# Editing a helical minibinder against an HK97 gp10 family phage protein

A leucine at the very end of the target chain offers a binder an unusual handhold, a hydrophobic side chain on a terminal loop beside a mostly helical surface. The target is an HK97 gp10 family phage protein from Eubacteriales, and its partner is a minibinder of 91 residues in three helices.

Target sequence: MSSEVNISFDFDSIIDEIESMGKDVNKIEKNTTLKASKIVAEKLKDNVTSSNINREDYVHMKDNVKISHLKEDEELNRIRSIHFGNLQYKAKWHEFGTSKQEPDYLLSKTIKETQNEVKQVIDNDIKKSLGL

Starting binder: SLKEMLAEVLSTYVKAIIPKNNIKYIDIEFLKEAIKELDEGIKKIEEFLKVLAKNPKLKKLYEHIKKIYEFVKKVKKEVEKELKKLEKAAQ

Predicted complex (target, then binder):
Amino acid sequence: MSSEVNISFDFDSIIDEIESMGKDVNKIEKNTTLKASKIVAEKLKDNVTSSNINREDYVHMKDNVKISHLKEDEELNRIRSIHFGNLQYKAKWHEFGTSKQEPDYLLSKTIKETQNEVKQVIDNDIKKSLGL
Amino acid sequence: SLKEMLAEVLSTYVKAIIPKNNIKYIDIEFLKEAIKELDEGIKKIEEFLKVLAKNPKLKKLYEHIKKIYEFVKKVKKEVEKELKKLEKAAQ
């Protein structure tokens, strides 16, 4: 016996003739961020595989690359995160190094290498989604 | 058209989220390009807000776009601060 909680979306407060624009925005956020996240996730897998660190450890990290559901950041913006799940602590070792290991800048490299394609996919997908 | 202006706002909004949530992992070149993109987007959002302000039926959309506008301006200031910090450390 469970009660159902209904969550009202902010877009329902928009007047009738632009309410479909609000629904389009929500769909665009969901789809566009997913397409962009897949680009980043694939590059992250490639970059962790090419690391100089123990290959068996990187097979596990590669297999653990995850794209979050659409969620809110601390400013309530709707975002997705790309991460290694329970192996995320190893990503810090890669990015910043340890006393025994030089950093290979895994996260910074991935962001730098994908930024232009991500921006282009975002622009193109938003326009396509609005029928432009 | 309104759809074209909305597209520019949404593009700017998502492009602001990227540096905001990845500030620790981006370099001076990324920060400079982000500032340029956000400046261009801010001008387009301001233009859209002017159009929306003239039509009372679009008041709720105006308020939503204004929230995005304020967020994007806040992110630009954060990116500028980080850029100054990194440029100073590079001296």
């Amino acid at each position: 016996m469970s009660s159902e909680v209904n969550i009202s979306f902010d877009f329902d407060s928009i007047i009738d003739e632009i309410e479909s624009m609000g629904k389009d925005v929500n769909k665009i956020e969901k789809n566009t961020t997913l397409k962009a996240s897949k680009i980043v996730a694939e590059k992250l897998k490639d970059n962790v595989t090419s690391s100089n660190i123990n290959r068996e450890d990187y097979v596990h990290m590669k297999d653990n690359v995850k794209i979050s559901h659409l969620k809110e950041d601390e400013e309530l913006n709707r975002i997705r995160s790309i991460h290694f799940g329970n192996l995320q602590y190893k990503a810090k070792w890669h990015e910043f190094g340890t006393s025994k290991q030089e950093p290979d800048y895994l996260l910074s490299k991935t962001i730098k290498e994908t930024q232009n394609e991500v921006k282009q996919v975002i622009d193109n997908d938003i326009k396509k989604s609005l029928g432009l | 058209s309104l759809k074209e202006m909305l597209a520019e706002v949404l593009s700017t909004y998502v492009k602001a989220i990227i540096p905001k949530n990845n500030i620790k992992y981006i370099d001076i070149e990324f920060l400079k390009e982000a500032i340029k993109e956000l400046d261009e987007g801010i001008k387009k959002i301001e233009e859209f807000l002017k159009v929306l302000a003239k039509n009372p039926k679009l008041k709720k959309l105006y308020e939503h776009i204004k929230k995005i506008y304020e967020f994007v301006k806040k992110v630009k200031k954060e990116v500028e601060k980080e850029l100054k910090k990194l440029e100073k450390a590079a001296q």

Every structure here is a prediction, and every effect on binding is a computed judgment of that structure's interface rather than a measurement.

In the starting model, the binder's first helix makes most of the contacts. Its L6, L10 and V14 lie against target V25, I122, I126 and L130, while its S11 and K15 engage target D123. Farther along, its Y25 rests against target E95, L107 and I111.

Each design is made from, and compared with, the best one so far, called the template. Edits and residues belong to the binder unless marked as the target's.

## Design 1: K to V at position 3, K to I at position 57

Replacing these two lysines is predicted to be damaging. In the template, K3 lies against target L132 and the loop residue K57 grazes target I15. The edited binder cannot be placed reliably, so no new contacts explain the loss. Hydrophobic neighbours evidently do not guarantee that hydrophobic replacements will help. The template stays.

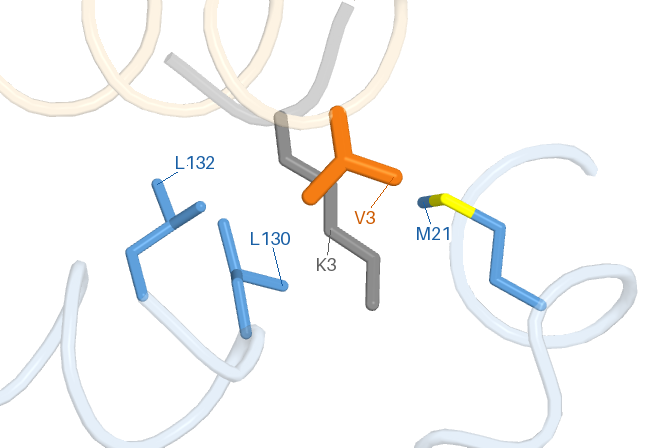
K to V at position 3 beside target M21, L130 and L132, with the old side chain gray, the new one orange and target residues blue. Each close-up shows one of several predicted models, with close polar atoms joined by dashes; the discussion ignores those that don't recur across predictions.

## Design 2: K to N at position 20, K to H at position 74

Together these edits are predicted to be tolerated. K20 and K74 form salt bridges with target D73 and E75, respectively. N20 only brushes target D73 and N77, while H74 packs against and hydrogen bonds to target E75. Neither charge pair seems essential, and neither edit is kept.

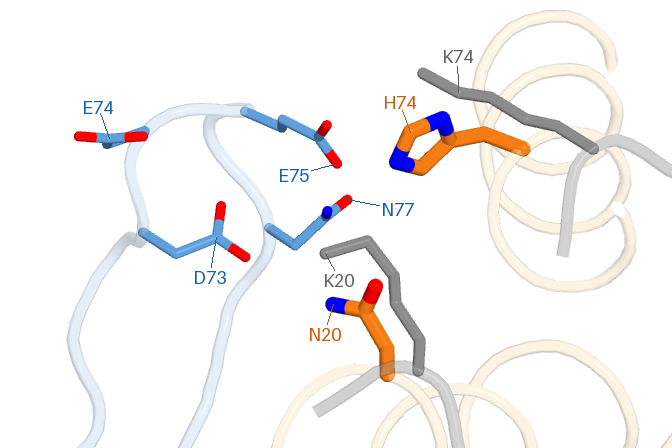
K to N at position 20 and K to H at position 74, with target D73, E74, E75 and N77.

## Design 3: L to V at position 6

Valine leaves the modelled interaction about as strong as before. This first-helix position trades target L130 for target I18, and the binder shifts. New contacts form with target N6, S8 and I14, while K15 loses its hold on target K119 and D123. Gains may offset losses, and the template is unchanged.

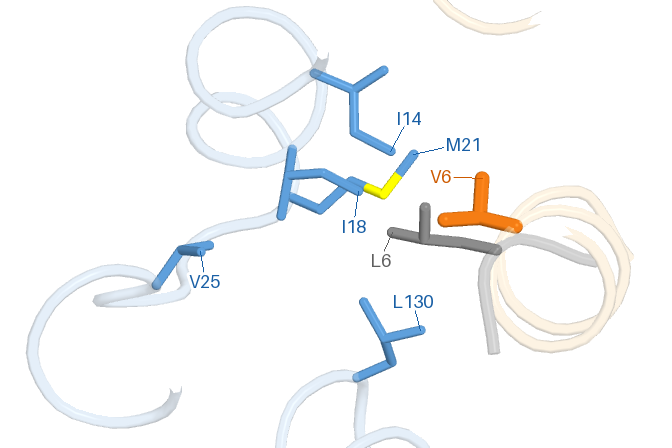
L to V at position 6, with target I14, I18, M21, V25 and L130.

## Design 4: K to F at position 20, D to E at position 27

The predicted effect of this pair is neutral. F20 gives up the salt bridge to target D73 and finds no lasting partner. In the loop, D27 pairs with target K112, which the longer E27 scarcely meets. The binder shifts, moving F30 from target I111 to K112. Both salt bridges appear dispensable, but the edits are not adopted.

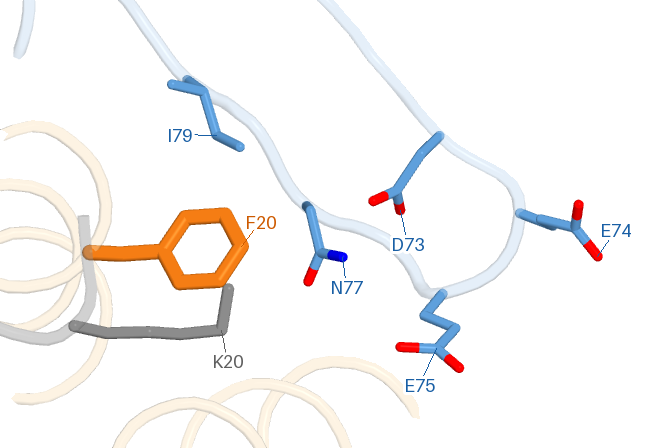
K to F at position 20, with target D73, E74, E75, N77 and I79.

## Design 5: N to A at position 22, K to E at position 60

Predicted binding hardly changes with these edits. A22 touches target I111 as N22 does, suggesting that this contact needs no amide. Position 60, in the third helix, has no regular target partner with either charge. The template stands.

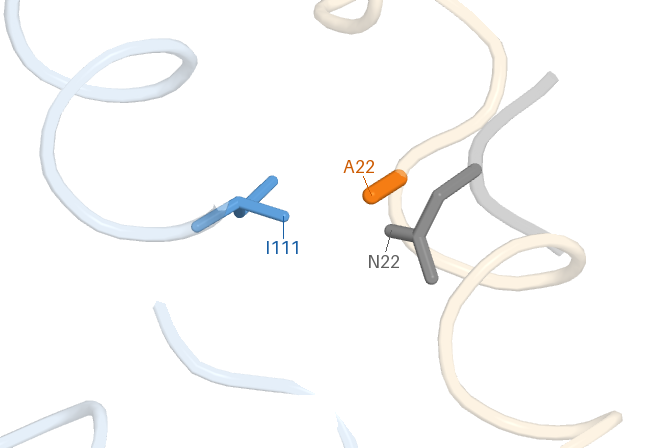
N to A at position 22, beside target I111.

## Design 6: E to Y at position 29

Tyrosine here is predicted to be tolerated. Neither side chain at this second-helix position holds a target contact, although the binder shifts and F30 again exchanges target I111 for K112. A ring with nothing to pack against probably adds little, and it is not kept.

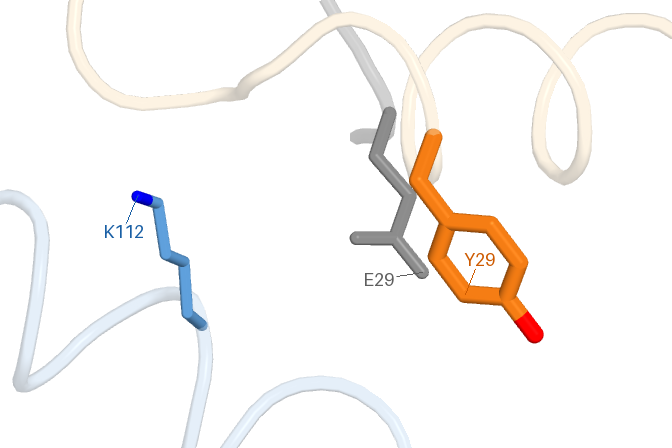
E to Y at position 29, with target K112.

## Design 7: K to F at position 3, Y to F at position 25

The two phenylalanines are predicted to be severely damaging. In the template, K3 meets target L132, while Y25 packs against target E95, L107 and I111 and makes a backbone hydrogen bond with target S108. The new binder has no dependable placement. Losing the lysine, the tyrosine hydroxyl or both could be responsible, and both edits are dropped.

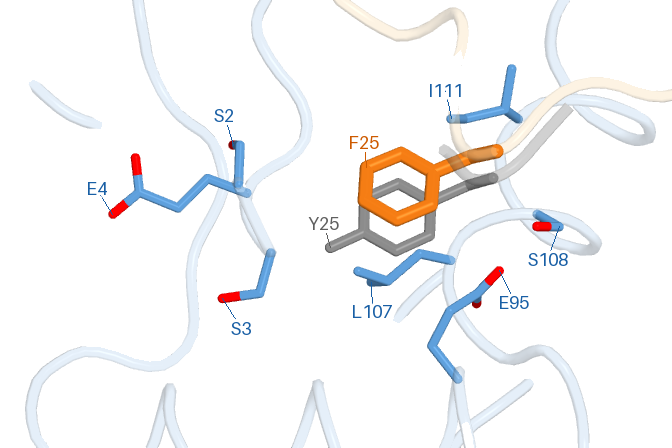
Y to F at position 25, with target residues including E95, L107, S108 and I111.

## Design 8: K to N at position 74

With asparagine, the modelled interaction holds steady. The third helix loses its salt bridge to target E75, and N74 makes no persistent contact in its place. Because this edit comes alone, it is cleaner evidence that the bridge contributes little. The template stays.

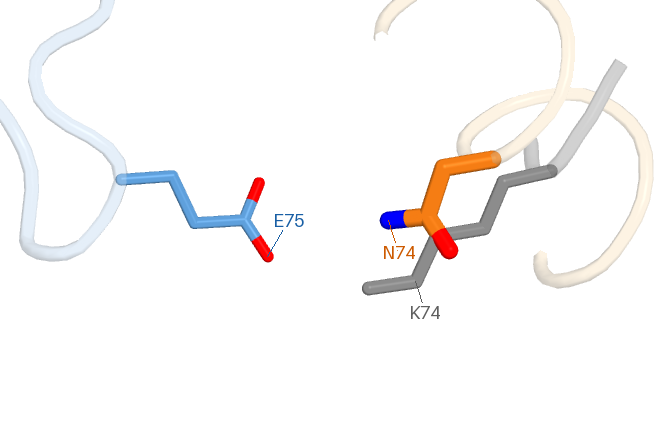
K to N at position 74, with target E75.

## Design 9: P to L at position 19, N to Q at position 22

The modelled interaction gets stronger with this pair. Position 19 has no steady target contact before or after, and Q22 keeps the contact with target I111. Nearby, V14 gains target T32 and T33, and I17 also reaches target T33. Leucine and glutamine favor helices more than proline and asparagine do, so the first helix may sit better, though neither edit can be credited alone. This design becomes the template.

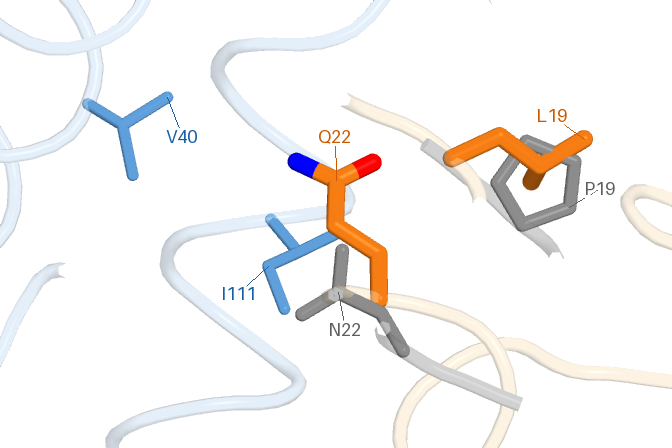
P to L at position 19 and N to Q at position 22, with target V40 and I111.

## Design 10: Y to H at position 13

Histidine is predicted to be advantageous. Like Y13, it packs against and hydrogen bonds to target E29, and it adds a contact with target R78. V14 also gains target E29, while contacts around target I15 and I18 rearrange. The smaller polar ring may fit this charged patch better, letting the first helix settle. H13 joins the template.

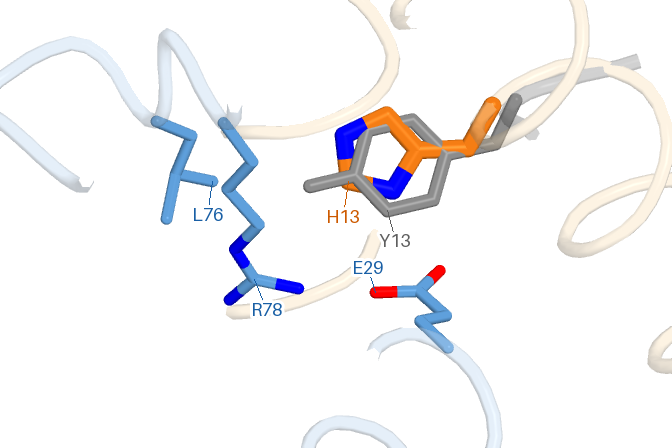
Y to H at position 13, with target E29, L76 and R78.

## Design 11: A to D at position 7, E to K at position 33

The predicted effect of these edits is strongly negative. A7 lightly touches target I126, L130 and L132, and E33 in the second helix forms a salt bridge with target K119. No reliable arrangement emerges after the edits. Aspartate would bring charge to a hydrophobic patch, and lysine would face another lysine, so either could be at fault. Neither is kept.

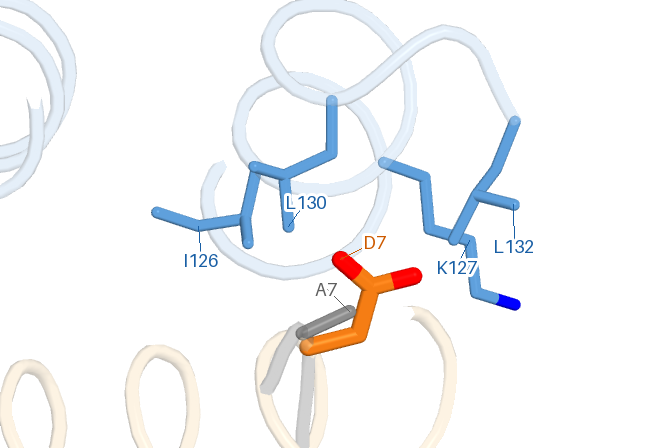
A to D at position 7, overlaid on the template's pose, with target I126, K127, L130 and L132.

## Design 12: K to P at position 20, Y to S at position 25

With this pair the modelled interaction gets much weaker. Y25 packs against target E95, F96, L107 and I111, whereas S25 only skims target S108 and I111. P20 loses the lysine's contact with target I79. Removing the ring probably costs packing, but proline may also disturb the helix. The template is retained.

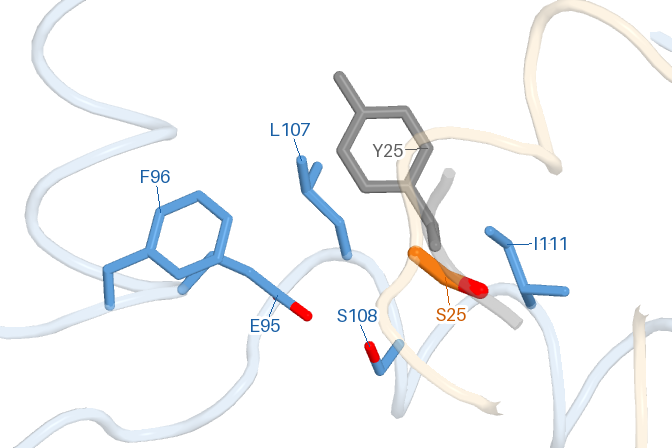
Y to S at position 25, with target E95, F96, L107, S108 and I111.

## Design 13: K to V at position 15, Y to W at position 25

These edits are predicted to be highly damaging. W25 keeps target L107 and I111 but loses target E95, F96 and the backbone hydrogen bond with S108. V15 still meets target K119 but gives up target I122 and the salt bridge to D123. The larger ring may fit poorly, though the losses at position 15 could matter too. Both edits are discarded.

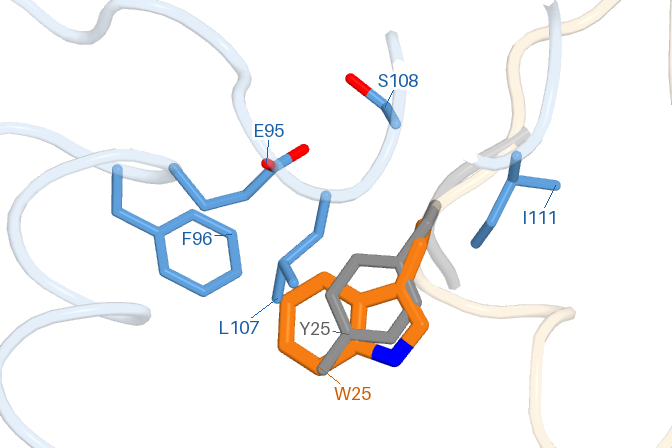
Y to W at position 25, with target E95, F96, L107, S108 and I111.

## Design 14: L to N at position 6, Y to D at position 25

A large negative effect is predicted for this pair. L6 covers target L130 in the template, and Y25 covers the patch around target L107. The edited binder finds no trustworthy position, plausibly because small polar groups replace two sources of hydrophobic packing. The template stays.

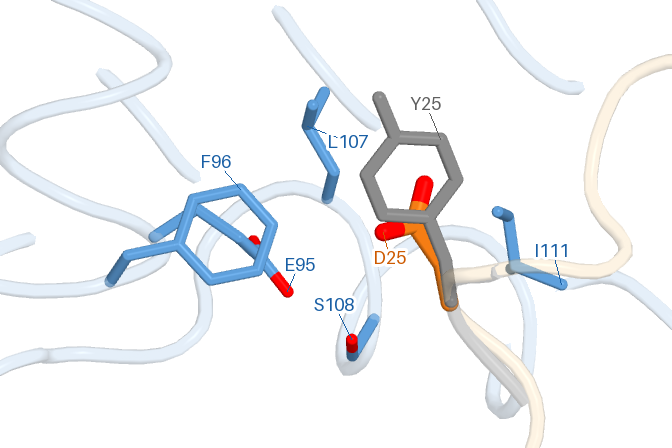
Y to D at position 25, overlaid on the template's pose, with target E95, F96, L107, S108 and I111.

## Design 15: F to M at position 30

Methionine is predicted to be tolerated. F30 in the second helix rests against target Q115, and M30 keeps that contact while adding target K112. A flexible nonpolar chain seems to serve as well as a ring here. The template keeps F30.

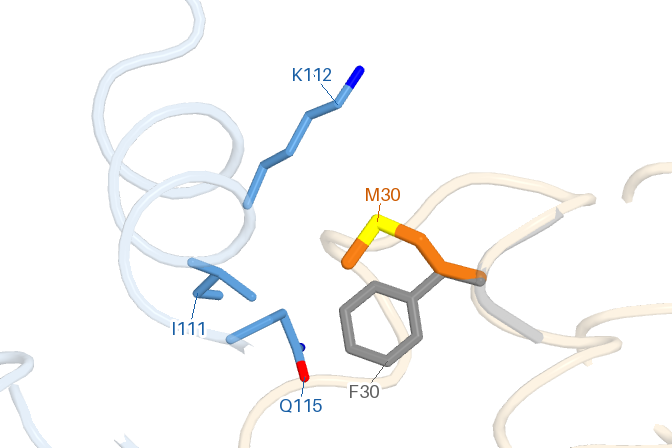
F to M at position 30, with target I111, K112 and Q115.

## Design 16: I to L at position 18

Leucine makes no real difference to predicted binding. I18 in the first helix packs against target A36, while L18 makes only glancing contact with target T33, A36, V118 and I122. The branching of this side chain appears to matter little, and I18 remains.

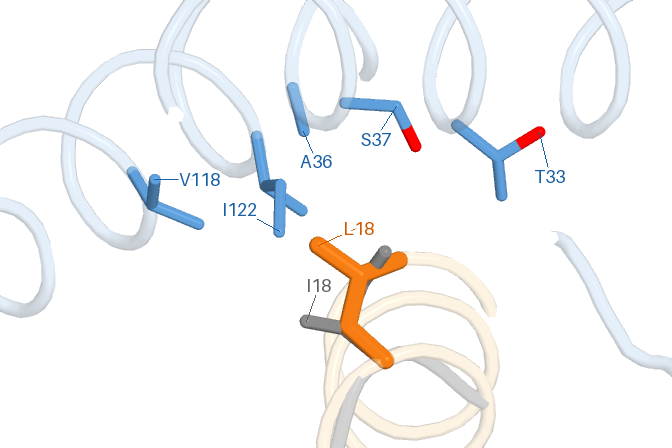
I to L at position 18, with target T33, A36, S37, V118 and I122.

## Design 17: E to S at position 4, A to E at position 7

The modelled interaction gets weaker with these edits. S4 retains little of the contact that E4 makes with target L132. E7 packs against target I126, K127, L130 and L132, but brings its charge close to target D123. Repulsion or partial burial of the acid may outweigh the added packing, and the loss at position 4 may contribute. Neither edit is kept.

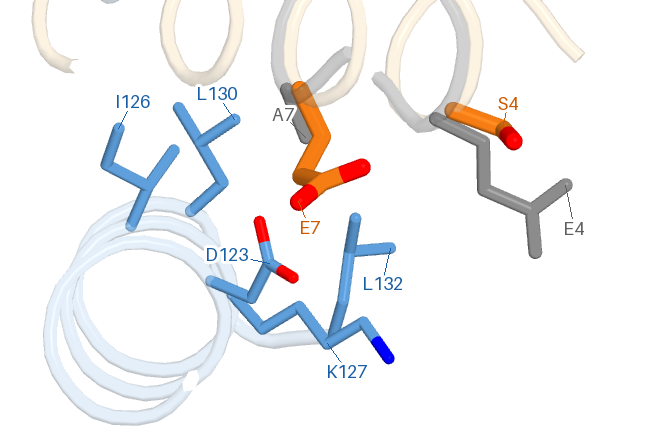
E to S at position 4 and A to E at position 7, with target D123, I126, K127, L130 and L132.

## Design 18: N to Q at position 55, K to E at position 74

The predicted effect of this pair is positive. The loop residue N55 only grazes target I15, whereas the longer Q55 packs against target F11 and I15, and L58 regains target I18. E74 loses the salt bridge to target E75, and F71 leaves target N77. Earlier losses of that bridge are neutral, which points toward Q55, although an effect of the charge reversal cannot be excluded. Both edits enter the template.

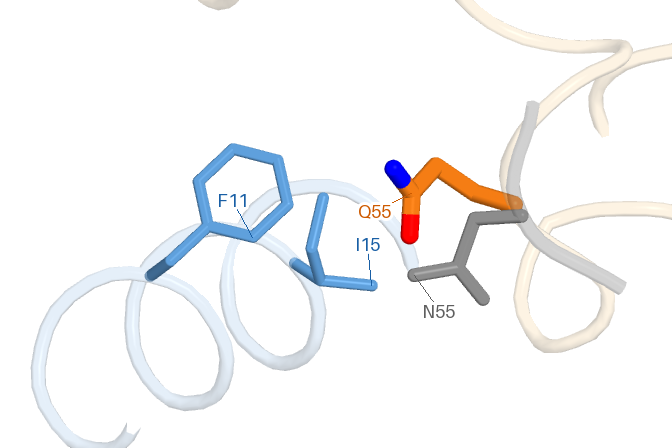
N to Q at position 55, with target F11 and I15.

## Design 19: Y to L at position 25, Q to M at position 55

This combination is predicted to be damaging. L25 preserves the contacts with target E95 and I111 and the backbone hydrogen bond with target S108, but loses target L107. M55 no longer holds target F11 or I15. Either loss of packing could explain the result, and the template stands.

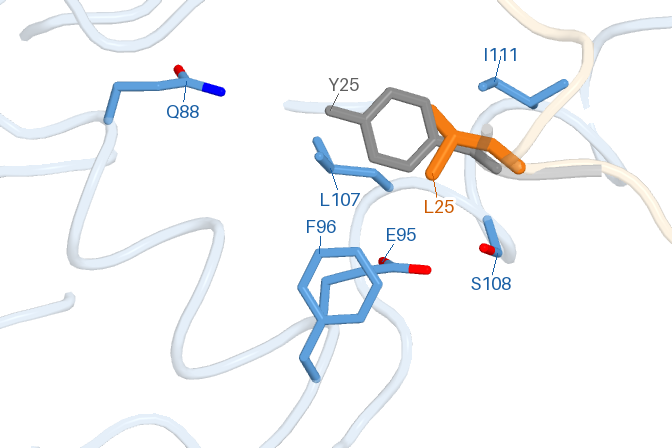
Y to L at position 25, with target Q88, E95, F96, L107, S108 and I111.

## The final design and what the target favors

The best design is design 18, whose predicted interaction is far stronger than that of the start. It carries Y to H at position 13, P to L at position 19, N to Q at position 22, N to Q at position 55 and K to E at position 74.

Final binder: SLKEMLAEVLSTHVKAIILKNQIKYIDIEFLKEAIKELDEGIKKIEEFLKVLAKQPKLKKLYEHIKKIYEFVKEVKKEVEKELKKLEKAAQ

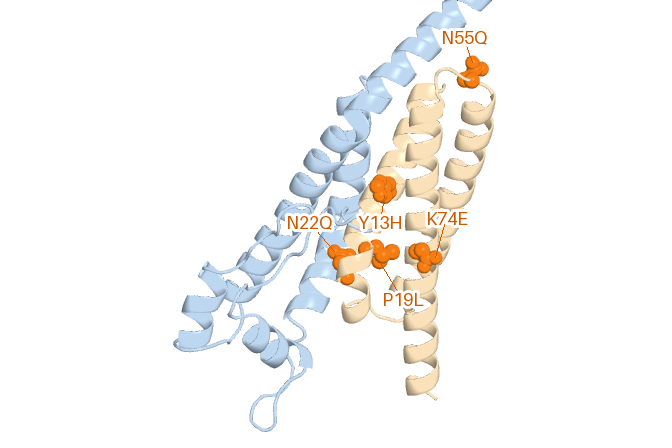
The final complex, with the target pale blue, the binder pale orange and side chains that differ from the start as orange spheres.

The predictions favor a first helix that lays hydrophobic L6, L10 and V14 against target V25, I122, I126 and L130, with polar S11 and positive K15 engaging target D123. They prefer histidine to tyrosine at position 13, beside target E29, the only gain traced to a single edit. They also favor helix-forming L19 and Q22 together, and probably a glutamine at position 55 that reaches target F11 and I15.

Tyrosine is the safest choice at position 25, against target E95, L107 and I111. Every design replacing it fares worse in the predictions, though each carries a second edit. The same caveat applies to keeping lysine at position 3 and a small, uncharged alanine at position 7. Positions 6, 18 and 30 accept the similar hydrophobic residues tried, and the salt bridges from positions 20, 27 and 74 appear optional. The predictions argue against acids beside the patch formed by target I126, L130 and L132, and against trading large packing side chains for small polar ones.